# Reshaping a nanobody against a tetratricopeptide repeat protein

The target was a tetratricopeptide repeat-containing protein from Thiohalomonas denitrificans.

Target sequence: MIKPVRRAVFFGLILASLVSGCAMQPPTPATTPQNPAVAELLAAASAETSAGRFPQAIAVLERALRIEPRNPLLWQELARVYLQRGDYRQAEQMAARSNSWVGSNRSLLAENWRIIGAAREQRGDPTGARAAFERAAQLEHL

Starting nanobody, numbered sequentially rather than by an antibody scheme: QVQLQESGGGLVQPGGSLRLSCAASGTISRLGSMGWYRQAPGKERELVASIYLDGSTSYAESVEGRFTISRDNVKNTLYLQMNSLKPEDTAMYYCRDWVGFSWGQGTQVTVSS

Backbone model:
């Protein structure tokens, strides 16, 4: 799994040290891109997003999505780009699309609901924002 | 874009208290909905406290009654008051603005028995 820059590094390294028996598998479901090229594109898009180069980040993510159109990490990163750029309706749509591919990964679902909540808050929908944030909190407390 | 910097961690005995600060900087005039997270060695990062735009709060069951999240919109600072600390509260603590997606470096809290 090519983990998101800071979360994945801390996450993977720590979890690997806890599994010292016959199984070395991390406890979280695998969401890593299956194609190494897609993994590299996701990392590049995350770097462009962090640098505030949103058109470049979007172009990279769209290339990655042509290879793995059902990868929830790609849709989630695209949602983050739109959120940071202030395109709140697009951010919400991309996070919802990510949710359609996430399955039962509670951490990814919670992150998508936080993106939806933030987008709704910025659009002046405090009731919808609160509902989304509470959904994310439930997913992470259970 | 908002930048976040955590501070106030340290080494404390069980039963002690710490107050974490999260200073926000950037061009945005006020803080939105935010949360405090923690990551203990060998564990996944978890949300421990949330504060919403309307000022309401929520807490993880493991910290409710002991931790208080608050926000100062004049200083653009988020706080976490941690009382009655236990060894299981030992973790790296992070604040997060939910419009942004970056994490700071965090502040270490160590509760030694």
């Amino acid at each position: 799994m090519i983990k998101p820059v800071r979360r994945a590094v801390f996450f993977g390294l720590i979890l690997a040290s806890l599994v010292s028996g016959c199984a070395m598998q991390p406890p979280t479901p695998a969401t890593t891109p299956q194609n190494p090229a897609v993994a590299e594109l996701l990392a590049a898009a995350s770097a462009e997003t962090s640098a505030g180069r949103f058109p470049q980040a979007i172009a990279v993510l769209e290339r990655a999505l042509r290879i793995e159109p059902r990868n929830p990490l790609l849709w989630q990163e695209l949602a983050r780009v739109y959120l940071q750029r202030g395109d709140y309706r697009q951010a919400e749509q991309m996070a919802a699309r990510s949710n359609s591919w996430v399955g039962s990964n509670r951490s990814l679902l919670a992150e998508n609901w936080r993106i939806i909540g933030a987008a709704r808050e910025q659009r002046g929908d405090p009731t919808g924002a609160r509902a989304a944030f509470e959904r994310a909190a439930q997913l992470e407390h259970l | 874009q908002v930048q976040l910097q955590e501070s106030g961690g340290g080494l404390v005995q069980p039963g002690g208290s710490l107050r974490l600060s999260c200073a926000a900087s950037g061009t945005i005039s006020r803080l939105g909905s935010m949360g405090w997270y923690r990551q203990a060695p060998g564990k996944e990062r978890e949300l421990v406290a949330s504060i919403y735009l309307d000022g309401s709060t929520s807490y993880a069951e493991s910290v409710e009654g002991r931790f208080t999240i608050s926000r100062d919109n004049v200083k653009n600072t988020l706080y976490l008051q941690m009382n009655s600390l236990k060894p299981e509260d030992t973790a790296m603590y992070y604040c997060r603005d939910w419009v942004g997606f970056s994490w700071g470096q965090g502040t270490q809290v160590t509760v030694s028995s």

Every structure and effect described here was computationally predicted, not measured.

## The binding loops and the target's charged helices

The first candidate, p.Ser33Phe/p.Arg96His, was predicted to be a far worse binder than the starting design. In CDR1, binder Ser33 had hydrogen-bonded to target Glu121 and rested against Phe133. In CDR3, Arg96 had formed a salt bridge with target Glu111. Phenylalanine lacks serine's hydroxyl and histidine is mostly uncharged, so either substitution could have hurt, but no reliable complex emerged to inspect.

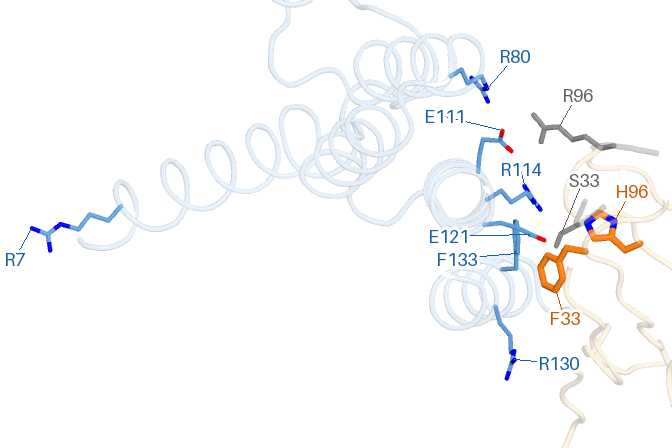
The p.Ser33Phe/p.Arg96His sites, with old side chains in gray, new ones in orange and target residues, including Glu111, Glu121 and Phe133, in blue. In every panel, a dashed line is a polar contact in that particular model; the description keeps to bonds found in a majority of the models.

With p.Val99Ile in CDR3, predicted affinity was about the same as for the running best, still the starting design. The nanobody shifted, but isoleucine lay against target Gln122 just as valine had. Its extra carbon apparently added little, and valine stayed.

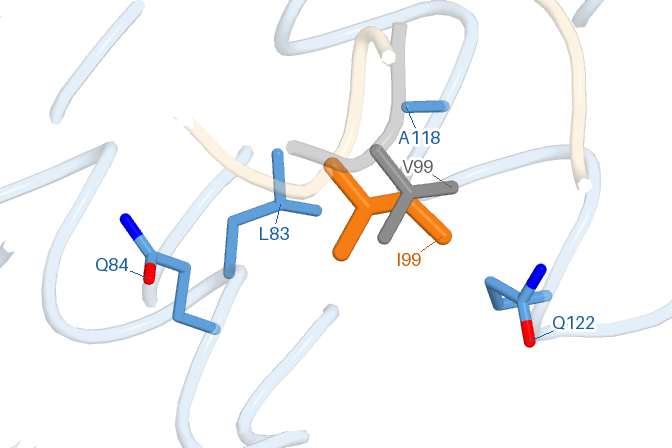
The p.Val99Ile site beside target Ala118 and Gln122.

Calculations indicated that p.Tyr52Lys/p.Phe101Ile strongly disfavored complex formation. Binder Tyr52 in CDR2 had leaned on target Arg130 and Phe133, and Phe101 in CDR3 on target Arg80. Losing either ring, or bringing a positive lysine near Arg130, may explain why this candidate could not be placed reliably.

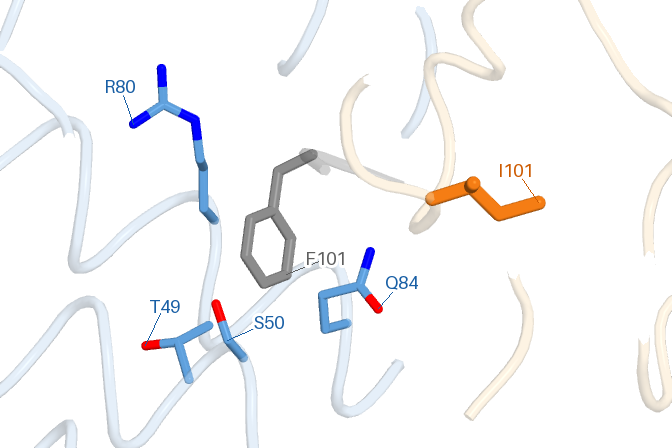
The p.Phe101Ile substitution overlaid on the earlier pose, near target Arg80 and Gln84.

According to the predictions, p.Leu53Gly/p.Phe101Leu likely left complex formation unaffected. In CDR2, Gly53 traded leucine's packing against target Glu121 for a backbone hydrogen bond to it. Binder Leu101 still met target Arg80 and also reached Leu83. Gains and losses may have balanced, and neither substitution was kept.

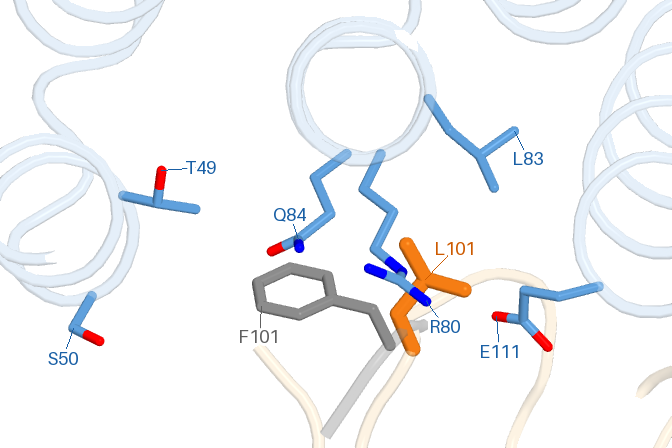
The p.Phe101Leu site with target Arg80, Leu83 and Gln84.

For p.Ser33Gly/p.Ser56Thr, the computed verdict was inconsequential, and the starting design remained in place. Binder Gly33 retained the backbone hydrogen bond to target Glu121 but lost serine's side-chain contacts. In CDR2, Thr56 preserved a hydrogen bond to target Arg130 and added packing, while binder Arg30 bonded to the backbone of target Gln84. The Ser33 hydroxyl thus seemed dispensable here, hinting that any harm from phenylalanine had come from bulk.

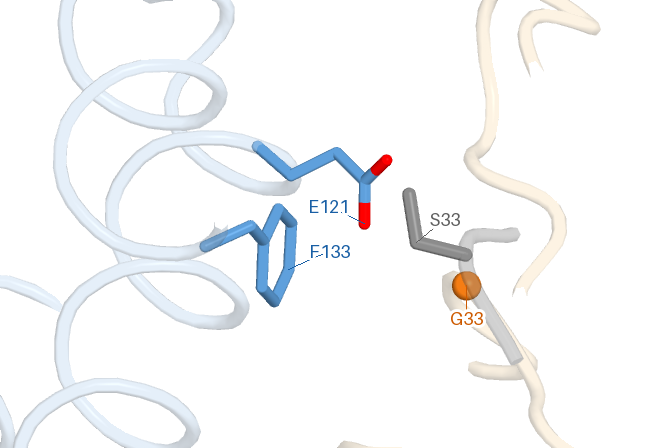
The p.Ser33Gly site next to target Glu121 and Phe133.

The p.Leu53Lys/p.Trp98Leu candidate looked, in the modelling, like a much worse binder than the running best. Binder Leu53 had contacted target Glu121, and Trp98 in CDR3 had covered target Arg114 and Phe133. A lysine near a glutamate might seem attractive, but no convincing arrangement was found, and this pair alone could not show which substitution was responsible.

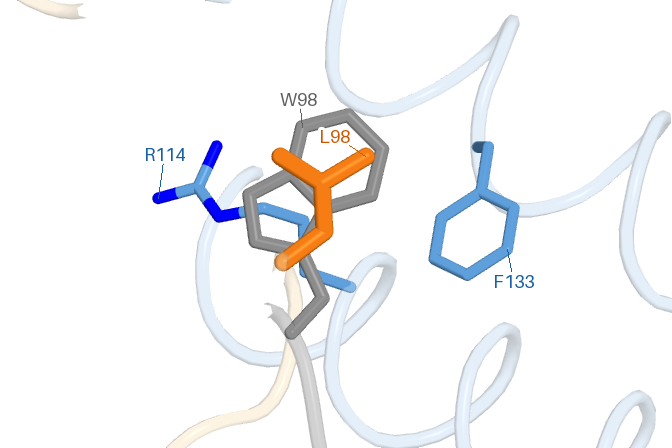
The p.Trp98Leu substitution overlaid on the earlier pose, with target Arg114 and Phe133.

## Around target Arg130 and Arg114

Next came p.Ser56Arg, which raised predicted affinity and became the running best. Serine's hydrogen bond to target Arg130 gave way to packing between two arginines. Their flat charged groups can stack despite the repulsion, but the benefit may have come from the accompanying shift: binder Val99 gained target Ala118 and Glu121, while binder Arg96 moved away from the like charge of target Arg80. Binder Phe101 also left Arg80.

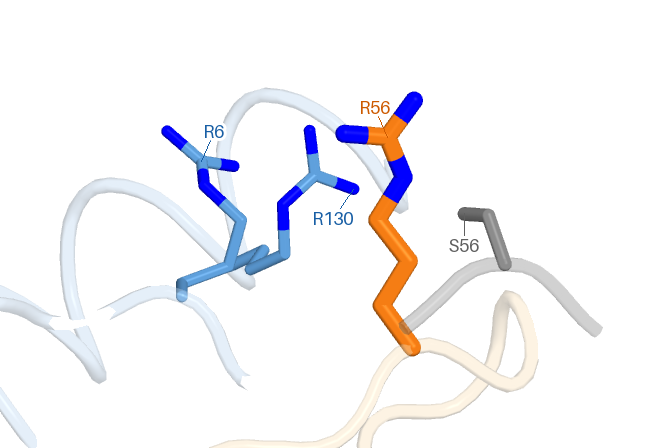
The p.Ser56Arg site with target Arg6 and Arg130.

On that new background, calculations indicated that p.Gly100Thr/p.Phe101Gly in CDR3 disfavored complex formation. Binder Phe101 had been nestled against target Leu83, Glu111, Arg114 and Ile115, whereas glycine only grazed Arg80. Binder Thr100 gained a backbone hydrogen bond to target Gln84, and Arg56 a salt bridge to target Glu134. However, binder Ser33, Leu47 and Tyr52 each lost a contact, which may have outweighed those gains. The pair was dropped.

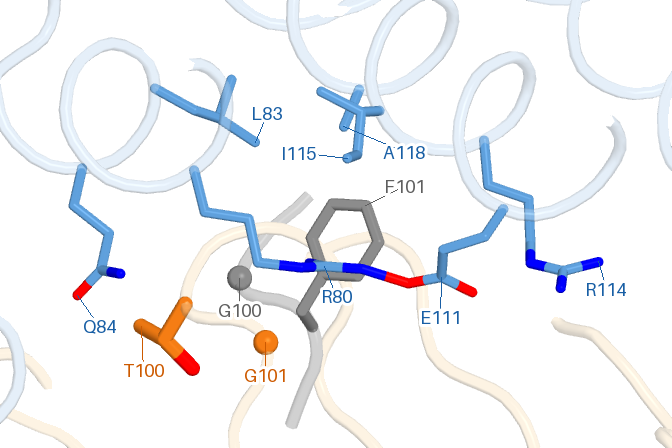
The p.Gly100Thr/p.Phe101Gly sites among target Arg80, Leu83, Gln84 and Arg114.

The p.Tyr52Lys/p.Tyr59His pair in CDR2 was predicted to disfavor complex formation heavily. Binder Tyr52 had lain across target Arg130, Phe133 and Glu134, while Tyr59 had no lasting contact. Both candidates carrying Lys52 lacked a dependable binding mode, which pointed to a need for the tyrosine, although that substitution was never tested alone.

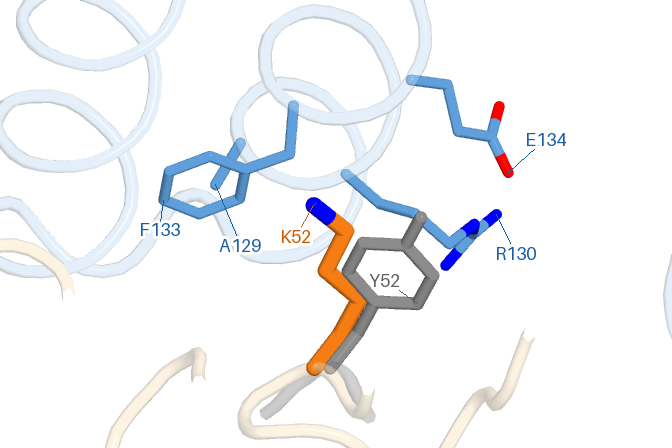
The p.Tyr52Lys substitution overlaid on the earlier pose, beside target Arg130, Phe133 and Glu134.

## CDR3 and target Phe133

The computed verdict on p.Trp98Leu/p.Gly100Thr was beneficial, and both substitutions joined Arg56 in the running best. Binder Leu98 kept the hydrophobic contact with target Phe133 but let go of Arg114, and Thr100 found no steady partner. As the nanobody shifted, its Leu53 reached target Pro126. These contacts did not clearly explain the gain, but tolerance of Leu98 here cast suspicion on Lys53 in the earlier pairing.

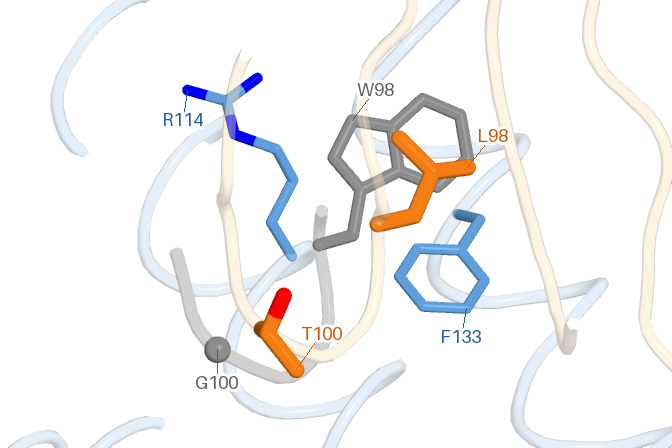
The p.Trp98Leu/p.Gly100Thr sites with target Arg114 and Phe133.

The p.Leu98Glu candidate was expected to bind less strongly, so leucine stayed. Glutamate still touched target Phe133 but formed no salt bridge with nearby Arg114. Setting a charge against an aromatic ring probably cost it favorable contact with water and offered little in return.

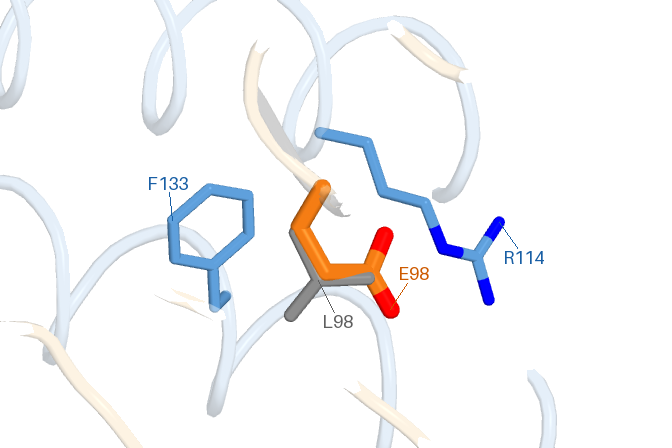
The p.Leu98Glu site near target Arg114 and Phe133, with the old binder overlaid on the new pose.

## CDR2's charges and CDR3's backbone

In the modelling, p.Tyr52Pro/p.Asp54Thr looked like a far worse binder than the running best. It removed both the binder's Tyr52 ring and the salt bridge from its Asp54 to target Arg130, and proline may also have distorted CDR2. No trustworthy complex was obtained, and the two effects could not be separated.

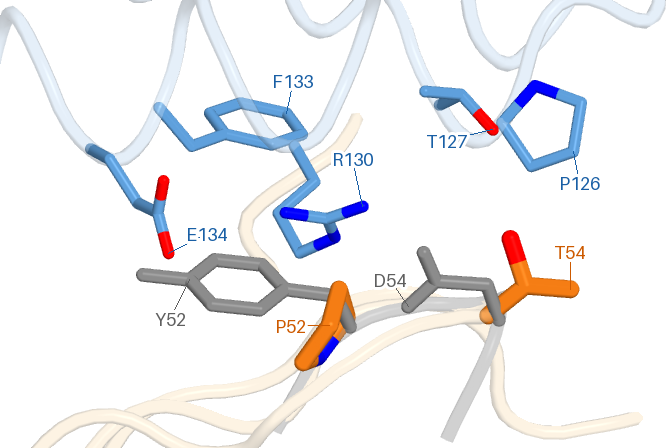
The p.Tyr52Pro/p.Asp54Thr substitutions overlaid on the earlier pose, near target Arg130, Phe133 and Glu134.

With p.Ser29Thr/p.Phe101Gly, predicted affinity rose, and both substitutions were carried forward. Position 29 in CDR1 had no stable target contact before or after. Gly101 gave up the ring's packing and merely brushed target Arg114, but the backbones of binder Leu98 and Val99 now hydrogen-bonded to that arginine. Framework Tyr37 also bonded to target Glu140. Glycine may have let CDR3 settle differently, though its earlier showing alongside Trp98 suggested that any benefit depended on context.

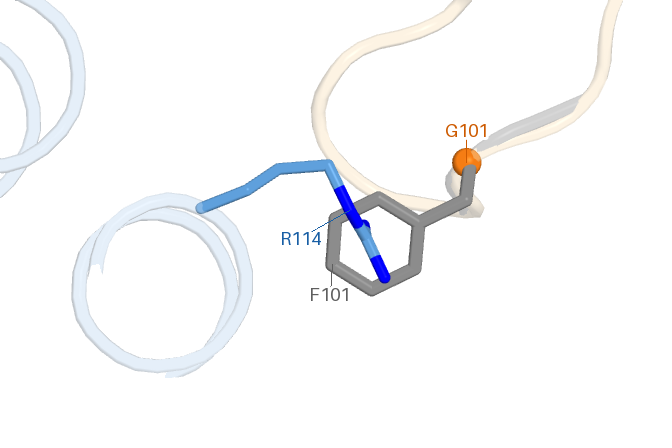
The p.Phe101Gly site and target Arg114, with the old binder overlaid on the new pose.

Calculations indicated that p.Asp54Met/p.Leu98Ile greatly disfavored complex formation. Methionine could not replace the salt bridge from binder Asp54 to target Arg130. Isoleucine, which branches closer to the backbone than leucine, might have disturbed position 98's hydrogen bond to target Arg114 or its fit against Phe133. Without a credible structure, both explanations remained guesses.

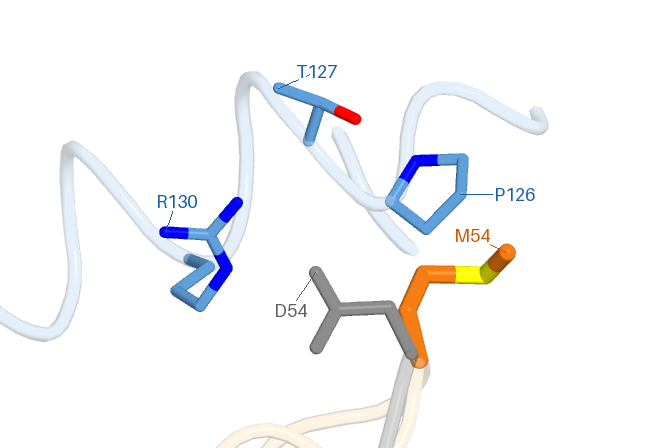
The p.Asp54Met substitution overlaid on the earlier pose, beside target Pro126, Thr127 and Arg130.

The p.Leu98Ala/p.Gly101Phe candidate likely disfavored complex formation, by a large predicted margin. Binder Ala98 still touched target Phe133 but lost the backbone bond to Arg114. The restored Phe101 met target Arg80, Leu83 and Ile115, and CDR1 gained hydrogen bonds. Meanwhile, binder Tyr37, Leu47 and Tyr52 lost contacts with target Glu140, Ala137 and Glu134, respectively. The new interactions apparently did not make up for those they displaced.

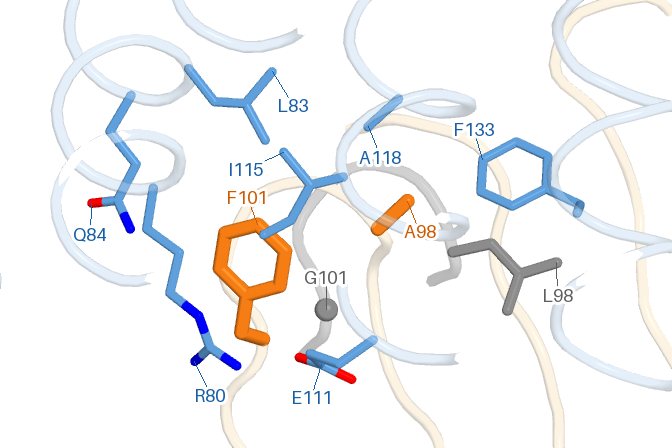
The p.Leu98Ala/p.Gly101Phe sites among target Arg80, Leu83, Ile115 and Phe133.

For p.Asp54Glu/p.Arg56Glu, the computed verdict was sharply detrimental. Binder Glu56 formed a salt bridge with target Arg130, replacing a like-charge pairing, but Glu54 lost aspartate's hold on that residue. The shifted nanobody also lost Ser33's backbone bond to target Glu121 and Leu53's contact with target Pro126. The placement of the acid seemed to matter more than the total negative charge.

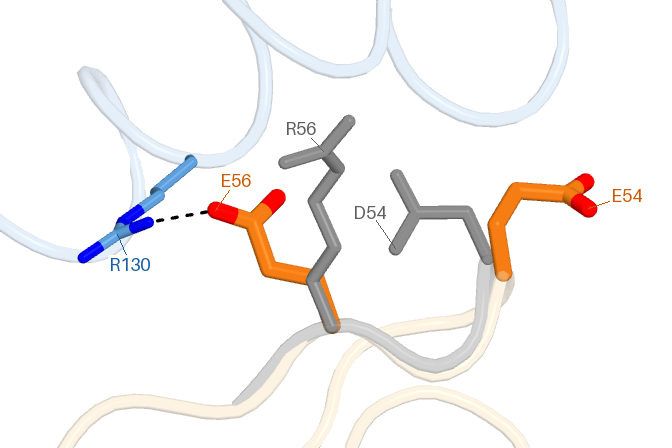
The p.Asp54Glu/p.Arg56Glu sites and target Arg130, with the old binder overlaid on the new pose.

## The whole interface

The best design overall carried p.Ser29Thr/p.Ser56Arg/p.Trp98Leu/p.Gly100Thr/p.Phe101Gly. It was predicted to be a far better binder than the starting nanobody, with a confidently modelled interface.

Final sequence: QVQLQESGGGLVQPGGSLRLSCAASGTITRLGSMGWYRQAPGKERELVASIYLDGRTSYAESVEGRFTISRDNVKNTLYLQMNSLKPEDTAMYYCRDLVTGSWGQGTQVTVSS

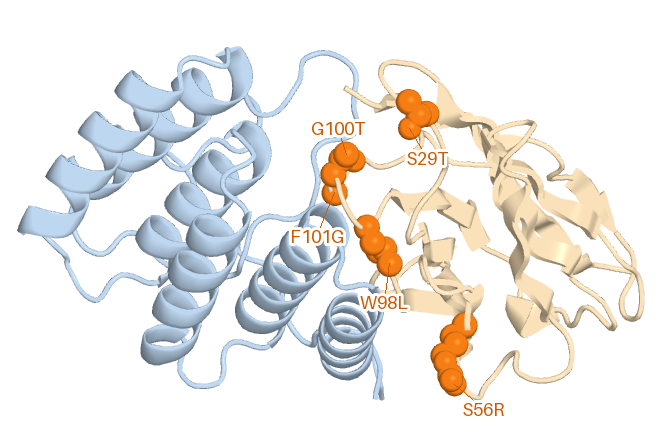
The final complex, with the target in pale blue, the binder in pale orange and side chains that differ from the start as orange spheres.

Around target Arg130, the predictions favored a CDR2 with aromatic Tyr52, short acidic Asp54 and, despite its charge, Arg56. Binder Ser33 hydrogen-bonded to target Glu121 and Leu53 packed against it, although glycine was tolerated at each position in paired substitutions. Framework Tyr37 and Leu47 extended the interface to target Ala137, Glu140 and His141.

In CDR3, they favored positive Arg96 bridging to target Glu111 and Glu140, hydrophobic Leu98 against target Phe133, and aliphatic Val99 against target Ala118, Glu121 and Gln122. In the preferred loop, which had glycine at 101, the binder engaged target Arg114 through backbone hydrogen bonds.

The predictions argued against an acid at binder position 98. With less certainty, because the evidence came from pairs, they also argued against replacing Tyr52, Asp54 or Arg96, and against bulk at 33, lysine at 53, and alanine or isoleucine at 98. Above all, they favored keeping CDR2 and the framework seated on the target, since a new salt bridge or extra packing did not reliably repay contacts lost there.